Nanobody mutations at the surface of a PemK/MazF family toxin

The target is a type II toxin-antitoxin system PemK/MazF family toxin from Actinomycetes, or possibly one domain of it: MTASEAAPAPWEIWHARFNFDDRGYKFRPVLVLACSQDGLLAAMITSASNKLSLPLDTPLEDWRAAGLTKASLVRVGRIALLPPTYLDTAGRIGRLSPHDAHRVSQTLAALPR

The starting binder is a nanobody (VHH): DVQLVESGGGLVQPGGSLRLSCAASGFTSSIKAMGWFRQAPGKEREFIGAISLSSGSTFYAVSEKGRFTISRDNSKNTLYLQMNSLRPEDTAVYYCAALSLSIGSFELQSYWGQGTLVTVSS

Predicted structure:
Amino acid sequence: MTASEAAPAPWEIWHARFNFDDRGYKFRPVLVLACSQDGLLAAMITSASNKLSLPLDTPLEDWRAAGLTKASLVRVGRIALLPPTYLDTAGRIGRLSPHDAHRVSQTLAALPR
Amino acid sequence: DVQLVESGGGLVQPGGSLRLSCAASGFTSSIKAMGWFRQAPGKEREFIGAISLSSGSTFYAVSEKGRFTISRDNSKNTLYLQMNSLRPEDTAVYYCAALSLSIGSFELQSYWGQGTLVTVSS
Repeated sequence: MTASEAAPAPWEIWHARFNFDDRGYKFRPVLVLACSQDGLLAAMITSASNKLSLPLDTPLEDWRAAGLTKASLVRVGRIALLPPTYLDTAGRIGRLSPHDAHRVSQTLAALPR
Repeated sequence: DVQLVESGGGLVQPGGSLRLSCAASGFTSSIKAMGWFRQAPGKEREFIGAISLSSGSTFYAVSEKGRFTISRDNSKNTLYLQMNSLRPEDTAVYYCAALSLSIGSFELQSYWGQGTLVTVSS
């Protein structure tokens, strides 16, 4: 069993554990924005066909190259603090293209003060 | 400068409740999330839960269901941790944390309070 793993890095997509309610948790895709030993900041990823549209949703153009299986968006308005241990080590999905990372960066810069 | 000051710790009997407060000052829009952690003697720091400042969504550690509630008073810039049904194993120093993301450099910076001690003992 290989124990070698890369630390999560900005612009990587991982499955992560979420407990948004007490019925349990599910592995969901998240975009890593920044990481340290104490925690990481991540934005949620969901289907681009999701009926609920939120401000600051950023559709991904290169979602297939990023390792996602369907047209997806980053919910820049849903930034979460996660401990790094909540990333599934077998669940690294991929990484945003530089093009999509730039687009997400532009949306992040537009966040209200 | 970002400052976090925890309060509300103390001695409580098993089964009791306690509400911790974290008074925050010096926040800028770069602060994206706040959270609670704890550290029992001789153990590693343990995540309890967090709140997103951009959405208000809360997220709790897998092991913490139903006993702890995180909330925030935006008007007072204060984060709360309501702890119910306390047990001796909840004895720990409880820390408030805030994480910022610098737009442009994408650097994460963490800020921590000094901690407040909670002792659960009969």

The site centres on target strands bearing Trp11, Leu33, Leu41, Ile79 and Leu81, along with helical Tyr86 and Leu108 and loop residues Asp38 and Gly77. The nanobody meets it with its framework and all three binding loops, CDR1 to CDR3. Numbering runs sequentially along each chain and follows no antibody scheme.

All structures and outcomes here are computed predictions, with nothing measured by experiment. Each variant mutates the incumbent, the best binder so far.

What does p.Phe106Arg do in CDR3?

Result: The variant is far inferior to the starting design by the score. Binder Phe106 lies against target Trp11, Ser105 and Leu108, whereas the arginine variant cannot be placed reliably. A charged side chain probably suits this largely nonpolar patch poorly.

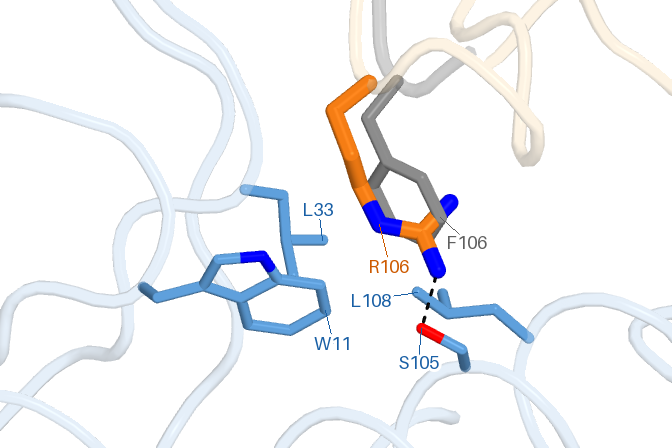
The p.Phe106Arg mutation, with the old side chain gray, the new one orange, and target Trp11, Ser105 and Leu108 blue. Dashes in these pictures mark polar contacts in a single prediction; some don't hold up in repeat predictions, and the text doesn't count them.

How does p.Lys32Val in CDR1 fare with p.Ser57Thr in CDR2?

Result: By the score, the pair is far inferior. Binder Lys32 rests on target Leu41 and Ile79, and binder Ser57 grazes target Arg78; their replacements have no dependable modelled position. Valine may lack the reach of lysine's hydrocarbon stem, but the two effects cannot be separated.

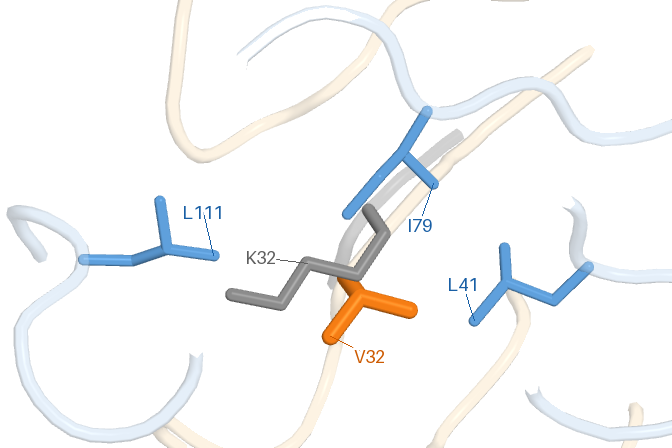
The p.Lys32Val mutation beside target Leu41, Ile79 and Leu111.

What follows from p.Ser54Leu in CDR2?

Result: It is inferior to the incumbent by the score. The serine's hydrogen bond to the backbone of target Gly77 gives way to leucine contacts with target Ile79 and Leu111. Elsewhere, binder Lys32 leaves target Ile79, binder Phe47 leaves target Leu81, and binder Tyr60 loses its backbone hydrogen bond to target Asn19. These losses may outweigh the added nonpolar contact.

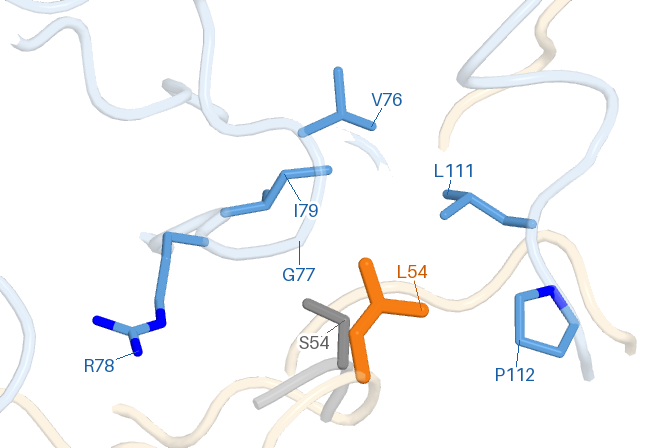
The p.Ser54Leu mutation with target Gly77, Ile79 and Leu111.

What if p.Ser57Thr accompanies p.Phe106Arg?

Result: This combination is far inferior by the score. No trustworthy arrangement replaces the phenylalanine's contacts with target Trp11, Ser105 and Leu108, or the serine's light touch on target Arg78. The arginine alone causes a large drop, so it is probably enough to explain this one.

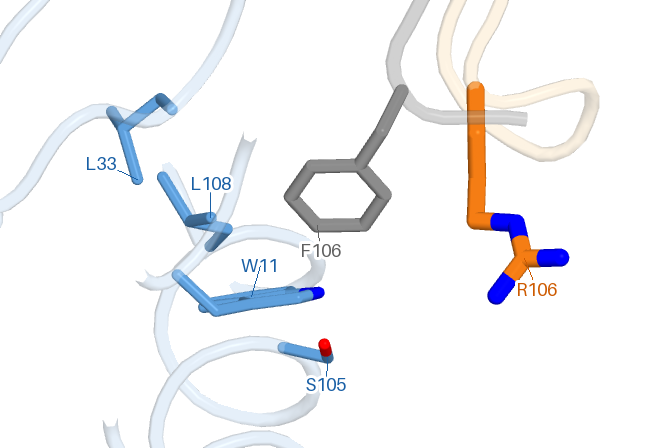
The p.Phe106Arg mutation, overlaid on the earlier pose, near target Trp11, Ser105 and Leu108.

What comes of shortening a CDR3 side chain with p.Leu101Val?

Result: The variant proves far inferior by the score. Binder Leu101 reaches target Leu33, and with valine the complex becomes uncertain. Both residues are hydrophobic, which suggests that length or branching matters here.

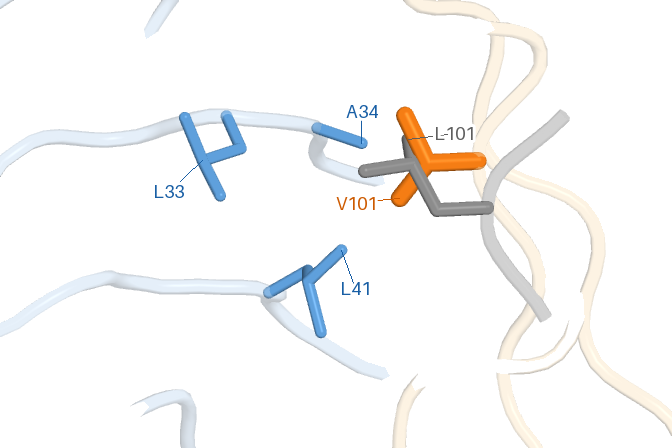
The p.Leu101Val mutation near target Leu33, Ala34 and Leu41.

How does CDR2 respond to p.Ser55Thr?

Result: Threonine is inferior by the score. Binder Ser55 only brushes target Gly77 and Arg78, yet the variant has no reliable placement. Such slight contacts do not explain the decline.

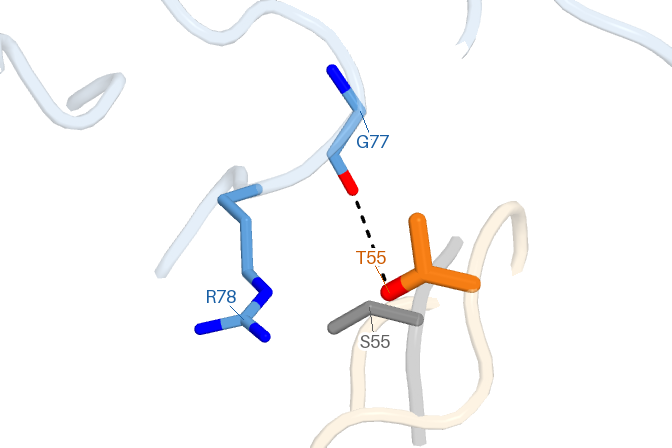
The p.Ser55Thr mutation beside target Gly77 and Arg78.

What about p.Ser52Leu in the same loop?

Result: By the score it is far inferior. Binder Ser52 forms a hydrogen bond with the backbone of target Ile79, which a leucine side chain cannot do. The extra bulk may also crowd the strand, although the variant's structure is too uncertain to show this.

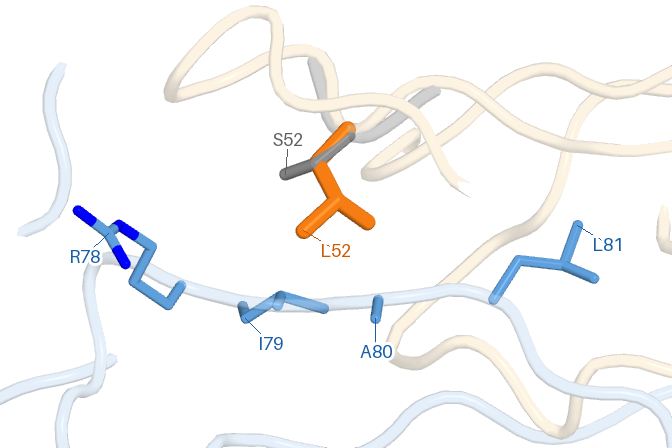
The p.Ser52Leu mutation, overlaid on the earlier pose, along target Arg78, Ile79, Ala80 and Leu81.

What happens when p.Ser57Thr joins p.Leu99Phe in CDR3?

Result: The pair is superior by the score, and both mutations enter the incumbent. Binder Thr57 meets target Phe20, where serine only skimmed target Arg78. Binder Phe99 keeps the leucine's contact with target Leu81 and trades target Gly39 and Leu41 for Asp38, against which binder Ser110 also settles.

The binder gives up the Arg45 salt bridge to target Asp38, the Phe47 contact with target Leu81 and the Tyr60 backbone hydrogen bond to target Asn19. The broad ring and added methyl group may compensate by fitting the surface more closely, but neither mutation can take the credit alone.

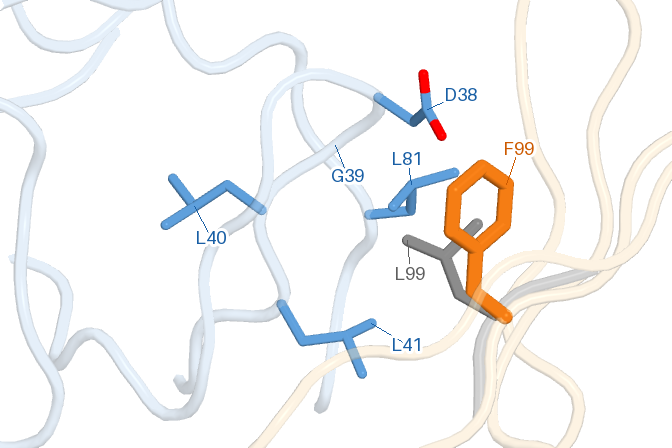
The p.Leu99Phe mutation among target Asp38, Gly39, Leu41 and Leu81.

How does p.Phe106Arg fare in this new incumbent?

Result: It is again far inferior by the score. Binder Phe106 now sits against target Pro10, Trp11 and Leu108, and arginine leaves the docking unresolved. All three partners are nonpolar, so a charge among them is probably costly.

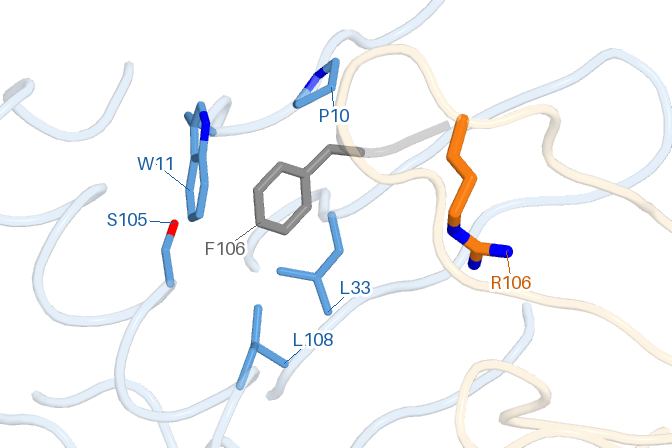
The p.Phe106Arg mutation, superimposed on the earlier pose, with target Pro10, Trp11 and Leu108.

What do p.Phe106Lys and p.Glu107Asp do together?

Result: They are far inferior to the incumbent by the score. Neither new side chain can be located with confidence. Binder Glu107 only grazes target Ala34, so losing the ring against target Pro10, Trp11 and Leu108 is the likelier cause, though this variant does not isolate it.

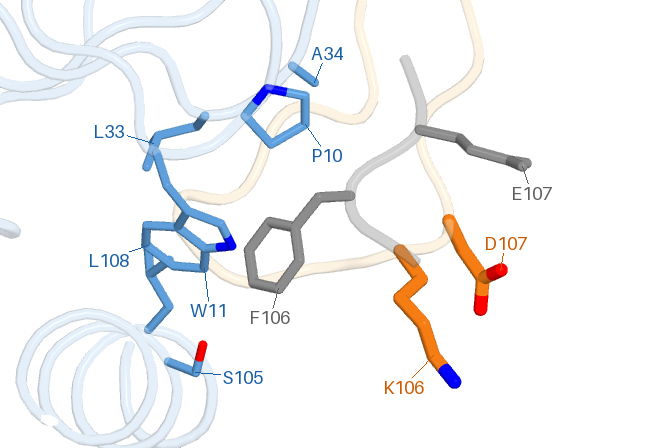
The p.Phe106Lys and p.Glu107Asp mutations, overlaid on the earlier pose, near target Pro10, Trp11, Ala34 and Leu108.

What is the effect of p.Leu53Asp in CDR2?

Result: The variant is about level by the score, and the incumbent stays. Binder Leu53 leans on target Arg113, while aspartate finds no lasting partner despite their opposite charges. The leucine contact appears dispensable.

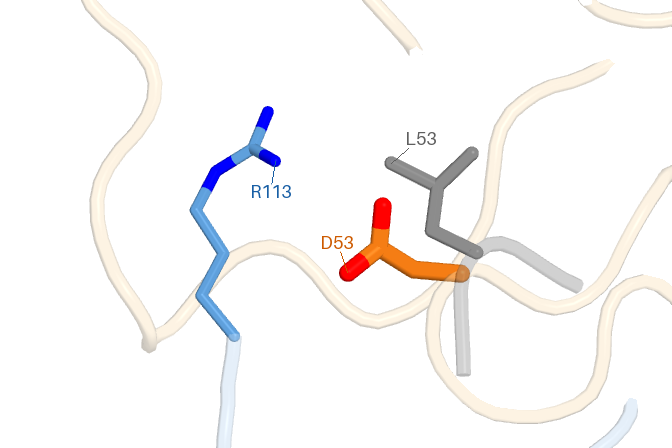
The p.Leu53Asp mutation with target Arg113.

What if the reversion p.Thr57Ser is combined with p.Leu101Val?

Result: This variant is inferior by the score. Binder residue 57 leaves target Phe20 for a faint contact with target Arg78. Binder Val101 touches target Ala34 and Leu41 in place of Leu33, and binder Phe99 also gains target Leu41. Valine's earlier result makes it a suspect, but the reversion may contribute.

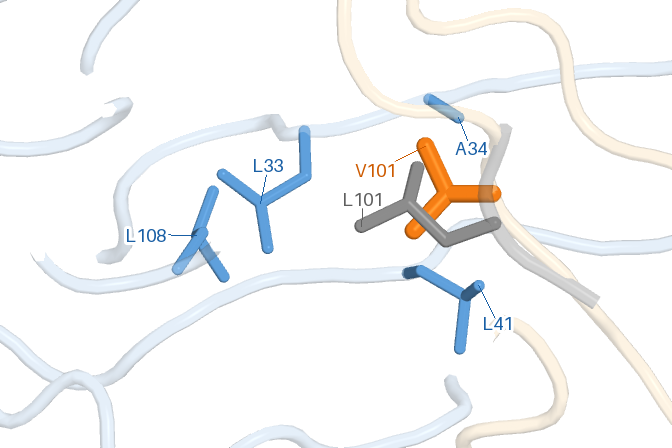
The p.Leu101Val mutation among target Leu33, Ala34 and Leu41.

What does an aromatic ring in CDR1, p.Lys32Tyr, change?

Result: By the score it roughly ties, and it is not kept. Binder Lys32 contacts target Leu41, and tyrosine extends this to target Ile79 and Leu111. The contacts do not explain why the wider coverage brings no gain.

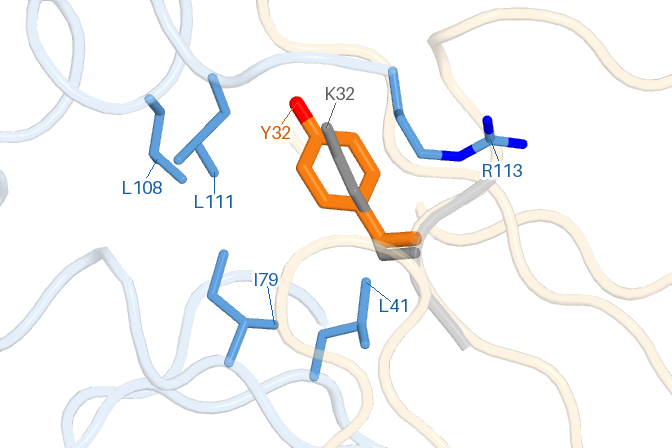
The p.Lys32Tyr mutation beside target Leu41, Ile79 and Leu111.

How does p.Ser110Leu in CDR3 turn out?

Result: Leucine is far inferior by the score. Binder Ser110 nestles against target Asp38 and forms a hydrogen bond with it, whereas the variant yields no credible arrangement. A bulky hydrocarbon is presumably a poor substitute for a small hydroxyl beside a carboxylate.

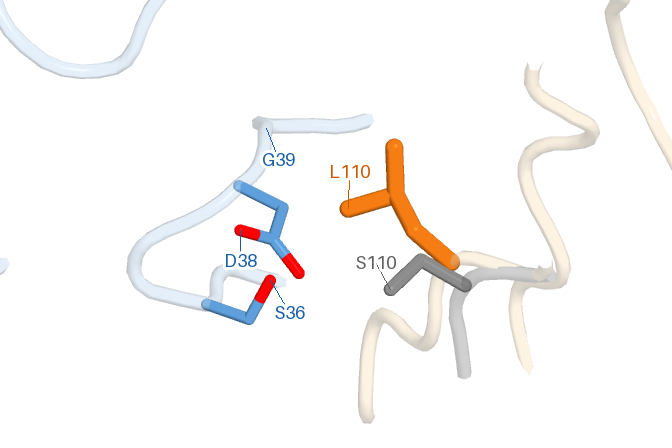
The p.Ser110Leu mutation, overlaid on the earlier pose, near target Ser36, Asp38 and Gly39.

What does p.Ser54Leu do in a binder carrying Thr57 and Phe99?

Result: Here it is superior by the score and joins the incumbent. Binder Ser54 only skims target Gly77 and Ile79, while leucine lies against target Gly77 and Leu111. Binder Leu101 shifts from target Leu33 to Leu41, and binder Thr57 loses target Phe20.

In the starting design, this mutation costs a hydrogen bond to target Gly77 and several other contacts. Those are already absent here, which may let the added nonpolar contact become a net gain.

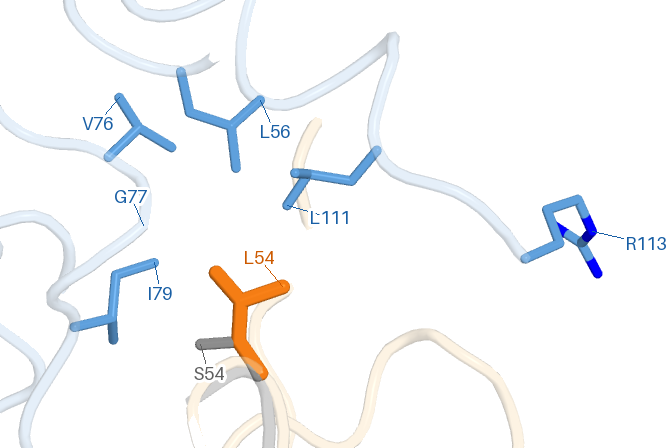
The p.Ser54Leu mutation among target Gly77, Ile79 and Leu111.

How do p.Phe99Trp and p.Leu101Ile fare as a pair?

Result: By the score, they are far inferior. In the incumbent, binder Phe99 touches target Asp38 and Leu81, and binder Leu101 touches target Leu41; the variant's contacts are uncertain. The larger ring, the altered branching or both may disturb a close fit.

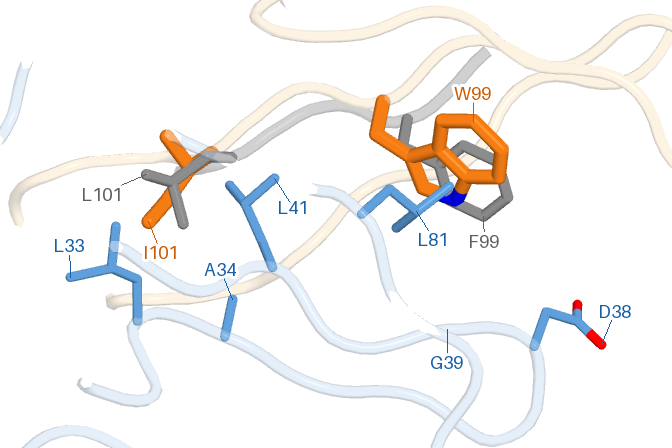
The p.Phe99Trp and p.Leu101Ile mutations with target Leu33, Asp38, Leu41 and Leu81.

What happens with p.Ser55Thr plus p.Phe106Arg?

Result: The variant is far inferior by the score, and the nanobody docks differently. Binder residue 106 abandons target Pro10, Trp11 and Leu108 for a glancing contact with target Asp21. Binder Thr55 has no stable partner, where serine brushed target Gly77. Each mutation is unfavorable alone in earlier designs, arginine more so, and both may contribute.

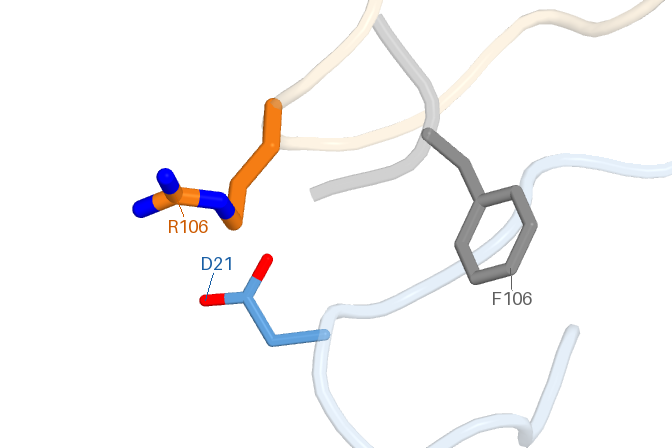
The p.Phe106Arg mutation near target Asp21, with the old binder overlaid on the new pose.

What does p.Lys32Ile do in CDR1?

Result: It is about even by the score and is not carried forward. Isoleucine keeps the lysine's contact with target Leu41, suggesting that the charge is unnecessary. Binder Ala33 gains target Leu81, while binder Ser55 settles on target Gly77 and forms a hydrogen bond with the backbone of target Ile79. Losses may offset this, as binder Leu54, Val62 and Leu108 stop resting against target Gly77, Tyr86 and Leu40, respectively.

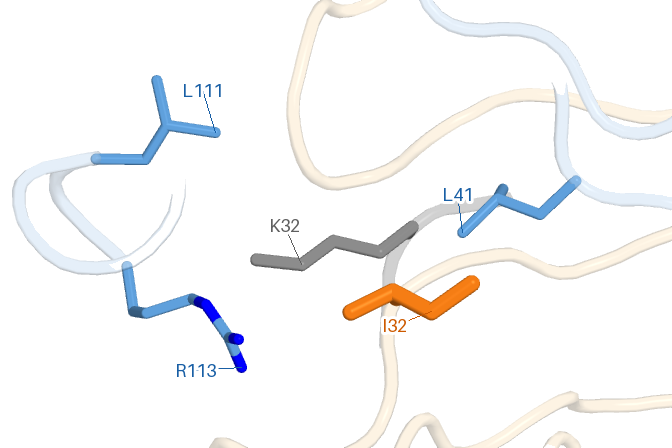
The p.Lys32Ile mutation beside target Leu41, Leu111 and Arg113.

The best design overall carries p.Ser54Leu, p.Ser57Thr and p.Leu99Phe: DVQLVESGGGLVQPGGSLRLSCAASGFTSSIKAMGWFRQAPGKEREFIGAISLLSGTTFYAVSEKGRFTISRDNSKNTLYLQMNSLRPEDTAVYYCAAFSLSIGSFELQSYWGQGTLVTVSS

It is far superior to the starting design by the score, and its interface is predicted with moderate confidence.

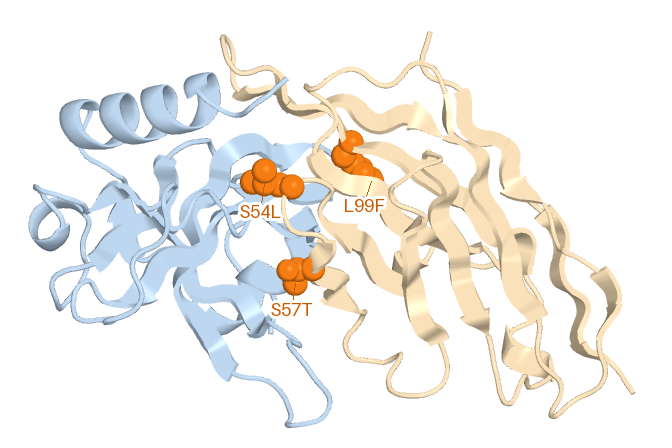
The whole final complex, with the target pale blue, the binder pale orange and the side chains that differ from the start as orange spheres.

What does this target want from a binder?

The predictions favor a CDR3 with well-fitted hydrophobic side chains: binder Phe106 against target Pro10, Trp11 and Leu108, binder Leu101 and Leu108 around target Leu41, and binder Phe99 spanning target Asp38 and Leu81. They also favor small hydrogen-bonding residues, with binder Ser52 at the backbone of target Ile79 and binder Ser110 at target Asp38. Binder Phe47, Phe59, Val62 and Trp112 extend the modelled interface but, like binder Leu108, are untested by mutation.

Leucine at binder position 54 is favored once Thr57 and Phe99 are present, a pair whose benefit is seen only together. Binder position 32 tolerates lysine, tyrosine or isoleucine, and position 53 leucine or aspartate. The predictions argue against a positive charge at binder position 106, leucine at 52 or 110, valine at 101 and threonine at 55, as well as the pairings of Trp99 with Ile101 and Val32 with Thr57.